Client: An arginine on one strand stands out in this largely hydrophobic site. The target is a SpoIIAA-like protein from Gammaproteobacteria: MTKSVSPLINEILSVKTNEQTRCIEIQVAGVLKSDDVIHLLEQIKAAQPENQVYSRLYDFSEIDIDVSVQEFDRILSHAQKLFKVRGVIYKAAFVALDPFVRQLAELYKSASRPYGFNDIECFSSVGEAKAWLAEK

The starting design is a three-helix minibinder of 84 residues: MLKIILIFLIMFLDPMMYNGDDDDDDDDEIWKVIRKEFRKVLKGLEELKEKVDEDEEGEEKIFKKLLKNLLKALKKLLKAIKSQ

Here is the predicted structure of the unmutated complex.
Amino acid sequence: MTKSVSPLINEILSVKTNEQTRCIEIQVAGVLKSDDVIHLLEQIKAAQPENQVYSRLYDFSEIDIDVSVQEFDRILSHAQKLFKVRGVIYKAAFVALDPFVRQLAELYKSASRPYGFNDIECFSSVGEAKAWLAEK
Amino acid sequence: MLKIILIFLIMFLDPMMYNGDDDDDDDDEIWKVIRKEFRKVLKGLEELKEKVDEDEEGEEKIFKKLLKNLLKALKKLLKAIKSQ
Repeated sequence: MTKSVSPLINEILSVKTNEQTRCIEIQVAGVLKSDDVIHLLEQIKAAQPENQVYSRLYDFSEIDIDVSVQEFDRILSHAQKLFKVRGVIYKAAFVALDPFVRQLAELYKSASRPYGFNDIECFSSVGEAKAWLAEK
Repeated sequence: MLKIILIFLIMFLDPMMYNGDDDDDDDDEIWKVIRKEFRKVLKGLEELKEKVDEDEEGEEKIFKKLLKNLLKALKKLLKAIKSQ
């Protein structure tokens, strides 16, 4: 096999700002450790233009994790430092093949409906997710 | 199973974690609820995994119970945010 070994851990993470579609495109293709999750959150914040409402595309079709229960507290502490709790309405598309992720998205939508929260949808392909995000 | 909880965390954090310039003490109260509810979900998952080891119940049953616990946590989190 002539596989080129990446020198950077962040190659399992891709966070890009698509200015044409006003969308933050996230892809995870590998196993996230706790530091990788924290890095992902930092990259999402860095990719979001200040005072602008961008949609999000989470391609989690190949995501996995190696994070202990104890490490979740550390992840939450970092999220608290990075984000302010504010209600902003925008679309977020999740791409995943695991049927439980679709069930999770439906659970979120059902519970959030009385509060007028964001549109979240789960798709089996990036193409379907992009088409949905392009709708008005 | 921890993957599902991570994805839930991201779904929950994404719409409400966006750029505020205000430092608001209410954020501290919301974050206390967030940590409390996620700890409950994680503890519940550990207990469910012990049951599978003993009873050999299917993964589908565990995911169903996990989703029920996540729903309870989500409702409390959303209610705490709205009461701001």

Consultant: That is target Arg56, which forms a salt bridge with binder Asp14. Every structure and outcome here is computed from a prediction of the interface, not measured.

Client: What does the first trial, Leu9Met+Leu78Glu, do to the binder?

Consultant: It ranks worse than the start. Leu78, on helix 3, touches target Ala111, Ser112, Tyr115 and Phe117; glutamate keeps only Phe117. Met9, on helix 1, adds target Ile75. A charge on a mostly nonpolar patch is the likelier problem.

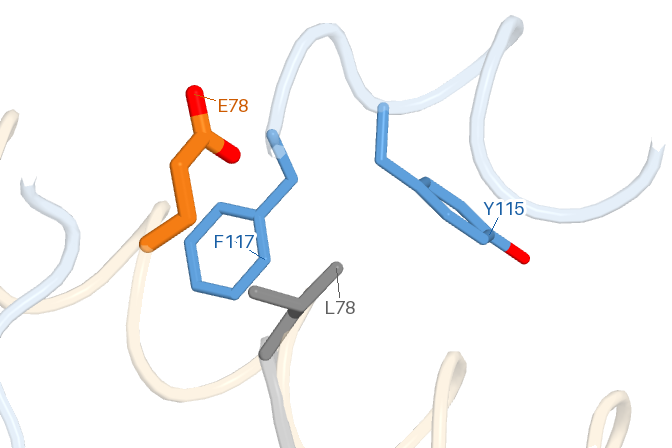
Leu78Glu near target Tyr115 and Phe117, with the old side chain gray, the new one orange and target residues blue. The close-ups each come from a single predicted structure, whose polar contacts are dashed; only those that persist from model to model count as bonds in the text.

Client: And Leu13Val+Leu42His?

Consultant: The predicted effect is negative. Either residue at binder position 13 only grazes target Ala79. On helix 2, Leu42 meets target Val69 and Phe72, and the more polar histidine loses Phe72, which may explain the drop.

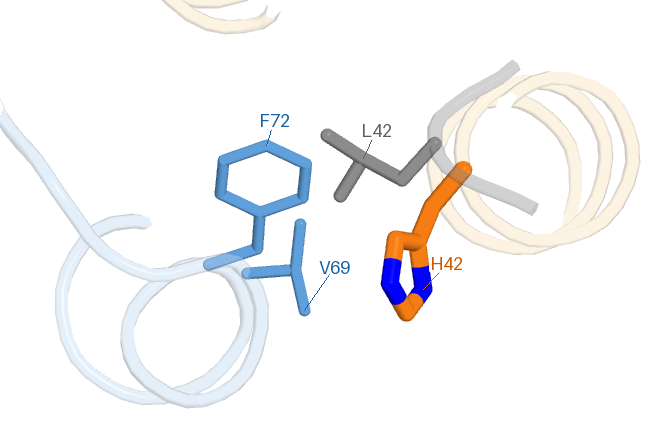
Leu42His beside target Val69 and Phe72.

Client: What about Phe12Tyr+Tyr18Trp?

Consultant: That ranks worse. Binder Tyr12 settles against target Tyr108, and loop residue Trp18 reaches beyond target Val88 to Asn51, Val53 and Arg86. But helix 1 loses contacts with target Phe72, Leu76 and Leu104, perhaps a poor trade.

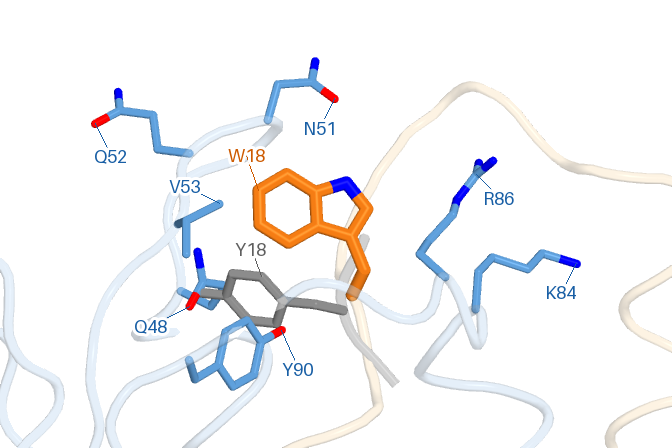
Tyr18Trp among target Asn51, Gln52, Val53, Lys84 and Arg86.

Client: How does Leu9Met+Tyr18Gly fare?

Consultant: It ranks better and becomes the running best. Binder Met9 keeps target Leu76 and exchanges Phe72 for Ile75. Gly18 gives up the tyrosine's contact with target Val88, but may let the loop relax. Neither mutation is tested alone, so the credit stays with the pair.

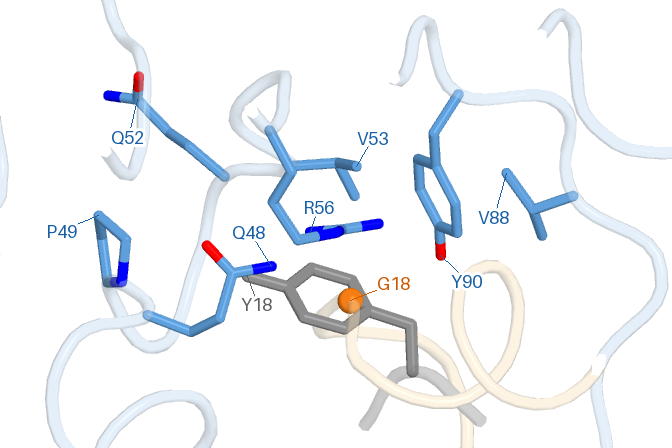
Tyr18Gly near target Gln48, Val53, Val88 and Tyr90.

Client: With those carried forward, what does Asp21Leu+Leu70Ile do?

Consultant: The predicted effect is positive, so both join the running best. On helix 3, Ile70 rests against target Leu104, which leucine only brushes. In the binder's loop, Asp21 grazes target Arg86, while Leu21 has no lasting partner. Closer packing or a less acidic loop could be responsible.

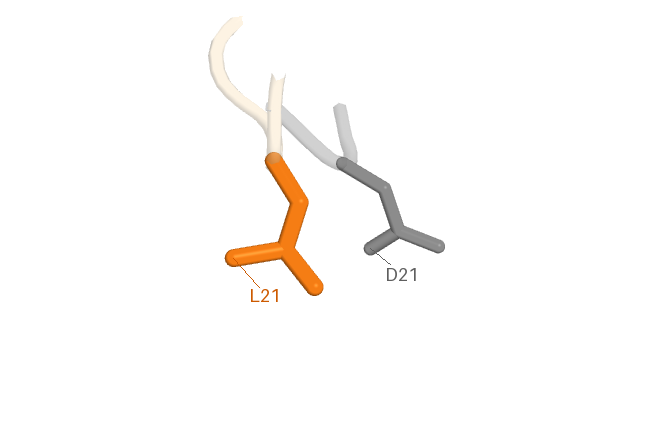
Asp21Leu, with no target residue near enough to draw.

Client: And Ile4Val+Ile81Val?

Consultant: The predicted effect is neutral, and neither is kept. Binder position 4 moves from target Phe100 and Val101 to Leu104, while position 81 retains target Val85 and Phe117. Both seem to tolerate a smaller branched side chain.

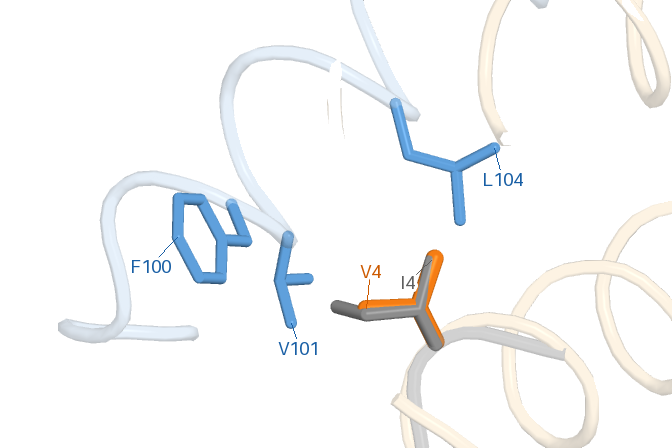
Ile4Val beside target Phe100, Val101 and Leu104.

Client: What happens with Phe12Asn+Phe38Leu?

Consultant: It ranks far worse. Binder Phe12 and Phe38 lie against target Phe117 and Leu76, respectively. With the mutations the binder shifts, Asn12 meeting target Tyr58 and Tyr90, and Leu38 meeting target Phe72. One or both rings may help seat the helices.

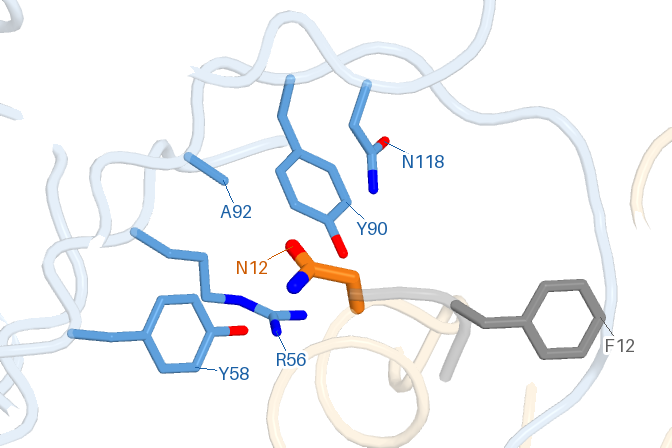
Phe12Asn near target Arg56, Tyr58 and Tyr90.

Client: How about Leu2Glu+Leu74Met?

Consultant: This ranks worse. On helix 3, Met74 keeps target Tyr108 and adds Ala111. Binder Leu2 covers target Val69 and Phe72, whereas glutamate keeps only Phe72, probably an unfavorable neighbor for a charge.

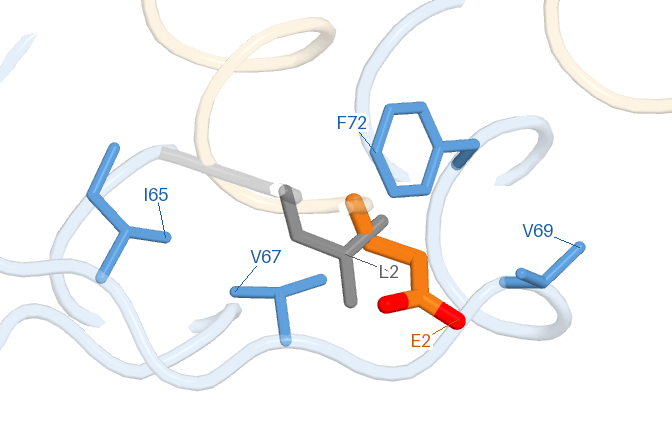
Leu2Glu near target Ile65, Val69 and Phe72.

Client: And Met1Leu+Arg35Leu?

Consultant: The predicted effect is strongly negative. Binder Met1 touches target Phe100, and Arg35, on helix 2, makes a salt bridge to target Asp73 and hydrogen bonds to Ser77 and Gln80. A leucine side chain cannot make those bonds, but this binder cannot be placed reliably, so its new contacts are unknown.

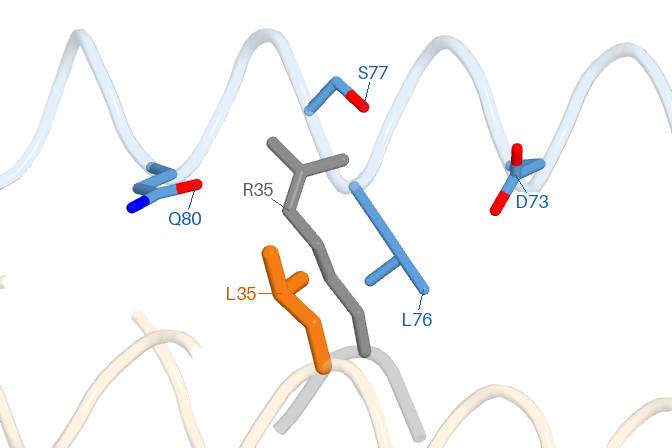
Arg35Leu with target Asp73, Leu76, Ser77 and Gln80.

Client: What does Gly18Ser+Ile34Gly do?

Consultant: It ranks worse. Binder Gly18 hardly meets the target, whereas serine touches target Arg86 and makes a backbone hydrogen bond with Lys84. Binder position 34 loses only a faint contact with target Leu76. Those contacts explain little; glycine may destabilize helix 2.

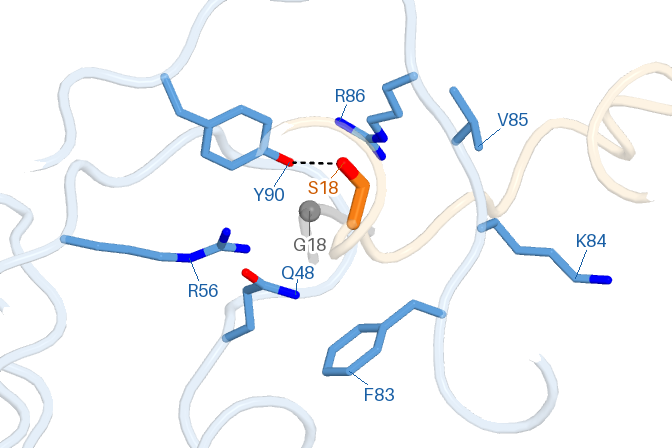
Gly18Ser near target Gln48, Lys84 and Arg86.

Client: What about Arg35His+Leu74Gln?

Consultant: The predicted effect is negative. Binder His35 touches target Leu76 and still bonds to Gln80, but loses Asp73 and Ser77, plausibly because it is shorter and mostly uncharged. Gln74 stays on target Tyr108, though it offers that ring a more polar surface.

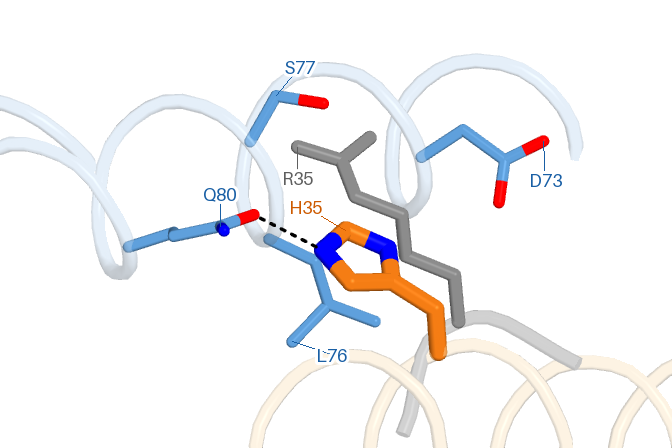
Arg35His facing target Asp73, Leu76, Ser77 and Gln80.

Client: And Lys3Trp+Phe38Thr?

Consultant: That pair ranks far worse. Binder Lys3 lies along target Ile63 and Ile65 and pairs with Asp98; tryptophan touches Ile65 and Val67 and has no charge to offer. Binder position 38 moves from target Leu76 to Phe72 as the whole binder shifts. Both trials replacing Phe38 show such a shift, which implicates the ring without isolating it.

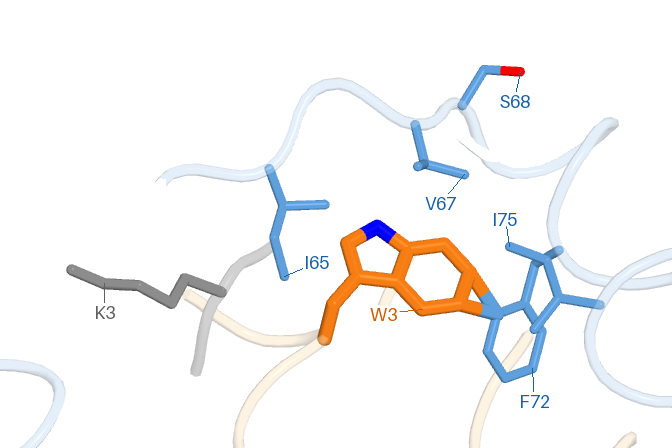
Lys3Trp near target Ile65, Val67 and Phe72.

Client: How does Leu6Phe+Met17Lys compare?

Consultant: It ranks worse than the running best. On helix 1, Phe6 keeps target Val37 and Ile65 but trades Phe72 for Phe60 and Ile63. Binder Met17 sits against target Ile44 and Phe83, while lysine ends up by Lys45. Lost hydrophobic packing and neighboring positive charges could both hurt.

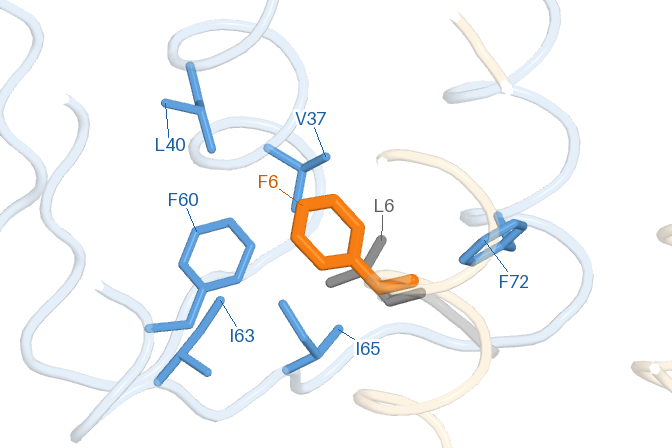
Leu6Phe among target Val37, Phe60, Ile63, Ile65 and Phe72.

Client: What happens with Asp14Glu+Pro15Phe?

Consultant: The predicted effect is negative. Binder Glu14 preserves the bonds to target Arg56 and Tyr58 and adds Tyr90. Phe15 retains target Phe117 and Asn118 and adds Gly87. Those gains do not explain the result, although nearby binder residues Met11, Phe12 and Met16 lose contacts, suggesting that the bulk disturbs this end of helix 1.

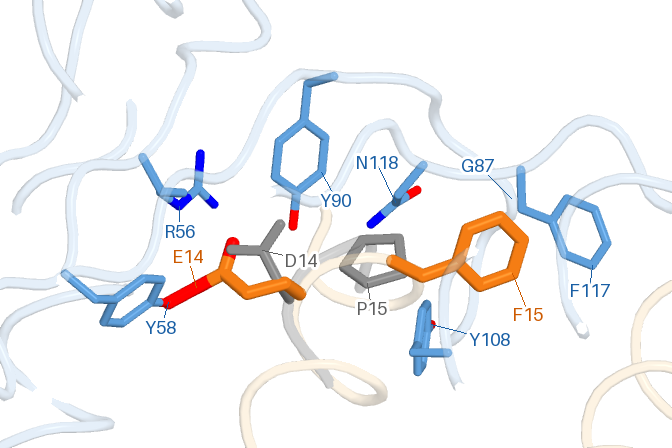
Asp14Glu+Pro15Phe with target Arg56, Tyr58, Tyr90, Phe117 and Asn118.

Client: And Met1Leu+Arg35Lys?

Consultant: This ranks worse. Binder Leu1 lets go of target Phe100, and Lys35 keeps only the hydrogen bond to target Gln80. The drop is smaller than with Met1Leu+Arg35Leu, which differs only at position 35, so the predictions prefer lysine to leucine there, probably for its polar tip.

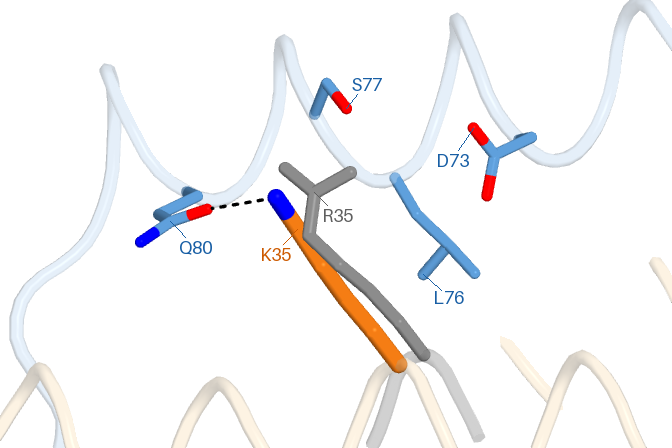
Arg35Lys beside target Asp73, Ser77 and Gln80.

Client: How about Met16Glu+Glu46His?

Consultant: The predicted effect is strongly negative. Binder Met16 lies against target Lys84 and Val85; glutamate loses Lys84 but bonds to the backbone of Gly87. On helix 2, His46 loses the contact Glu46 makes with target Val69. Lost packing may contribute, but hardly explains so large a drop.

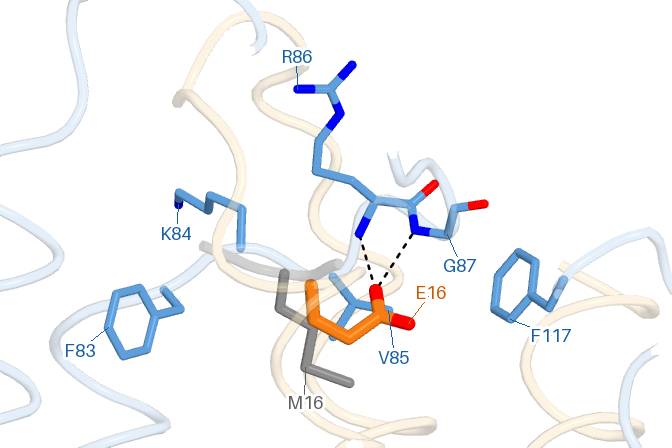
Met16Glu near target Lys84, Val85 and Gly87.

Client: What does Phe8Ile+Met11His do?

Consultant: It ranks far worse. Binder Phe8 covers target Leu104 and Tyr108, and Met11 nestles among those two, Phe94, Ala105 and Ile120. Ile8 has no stable contact, and His11 only skims target Tyr90. Together, the mutations appear to remove a hydrophobic anchor from helix 1.

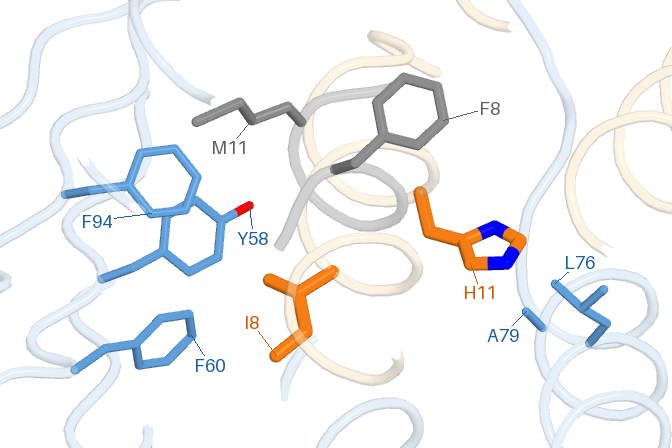
Phe8Ile+Met11His with target Tyr58, Phe60, Leu76 and Phe94.

Client: Which design is best overall?

Consultant: The one carrying Leu9Met+Tyr18Gly+Asp21Leu+Leu70Ile. It ranks far better than the start, and its interface is predicted with confidence: MLKIILIFMIMFLDPMMGNGLDDDDDDDEIWKVIRKEFRKVLKGLEELKEKVDEDEEGEEKIFKKLLKNILKALKKLLKAIKSQ

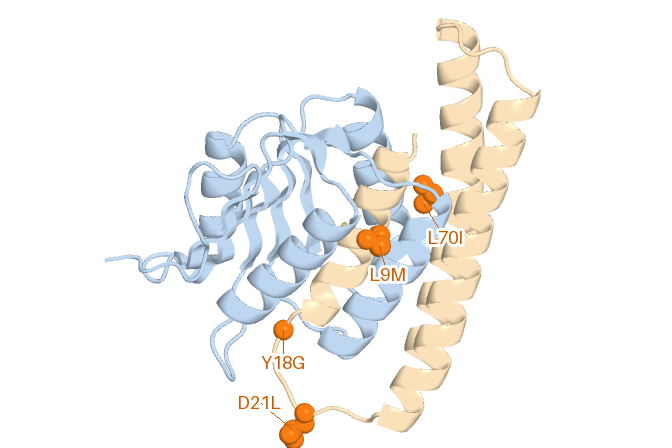
The final complex, with the target pale blue, the binder pale orange and side chains that differ from the start as orange spheres.

Client: So what does this target want from a binder?

Consultant: The predictions favor a hydrophobic helix 1 at the heart of the interface. Binder Leu2 and Leu6 cover target Phe72, Ile7 and Ile10 meet target Phe60, and aromatic Phe8 with flexible Met11 fills the area around target Leu104 and Tyr108. Further nonpolar support comes from binder Met9 and Phe38 on target Leu76, binder Ile70 on target Leu104, and binder Phe12 and Leu78 on target Phe117.

They also favor matched charges: binder Asp14 with target Arg56, binder Lys3 with target Asp98, and binder Arg35 with target Asp73, where arginine also bonds to Ser77 and Gln80. In the binder's loop, the preferred design has glycine at 18 and leucine at 21, with little target contact.

Because the mutations come in pairs, lessons about single positions are inferences. Still, the predictions argue against charges at binder positions 2, 16, 17 and 78, removing the rings at 8, 12 and 38, replacing Met11 or Arg35, and putting glycine within helix 2. Extra contacts from bulkier side chains do not by themselves make a design rank better.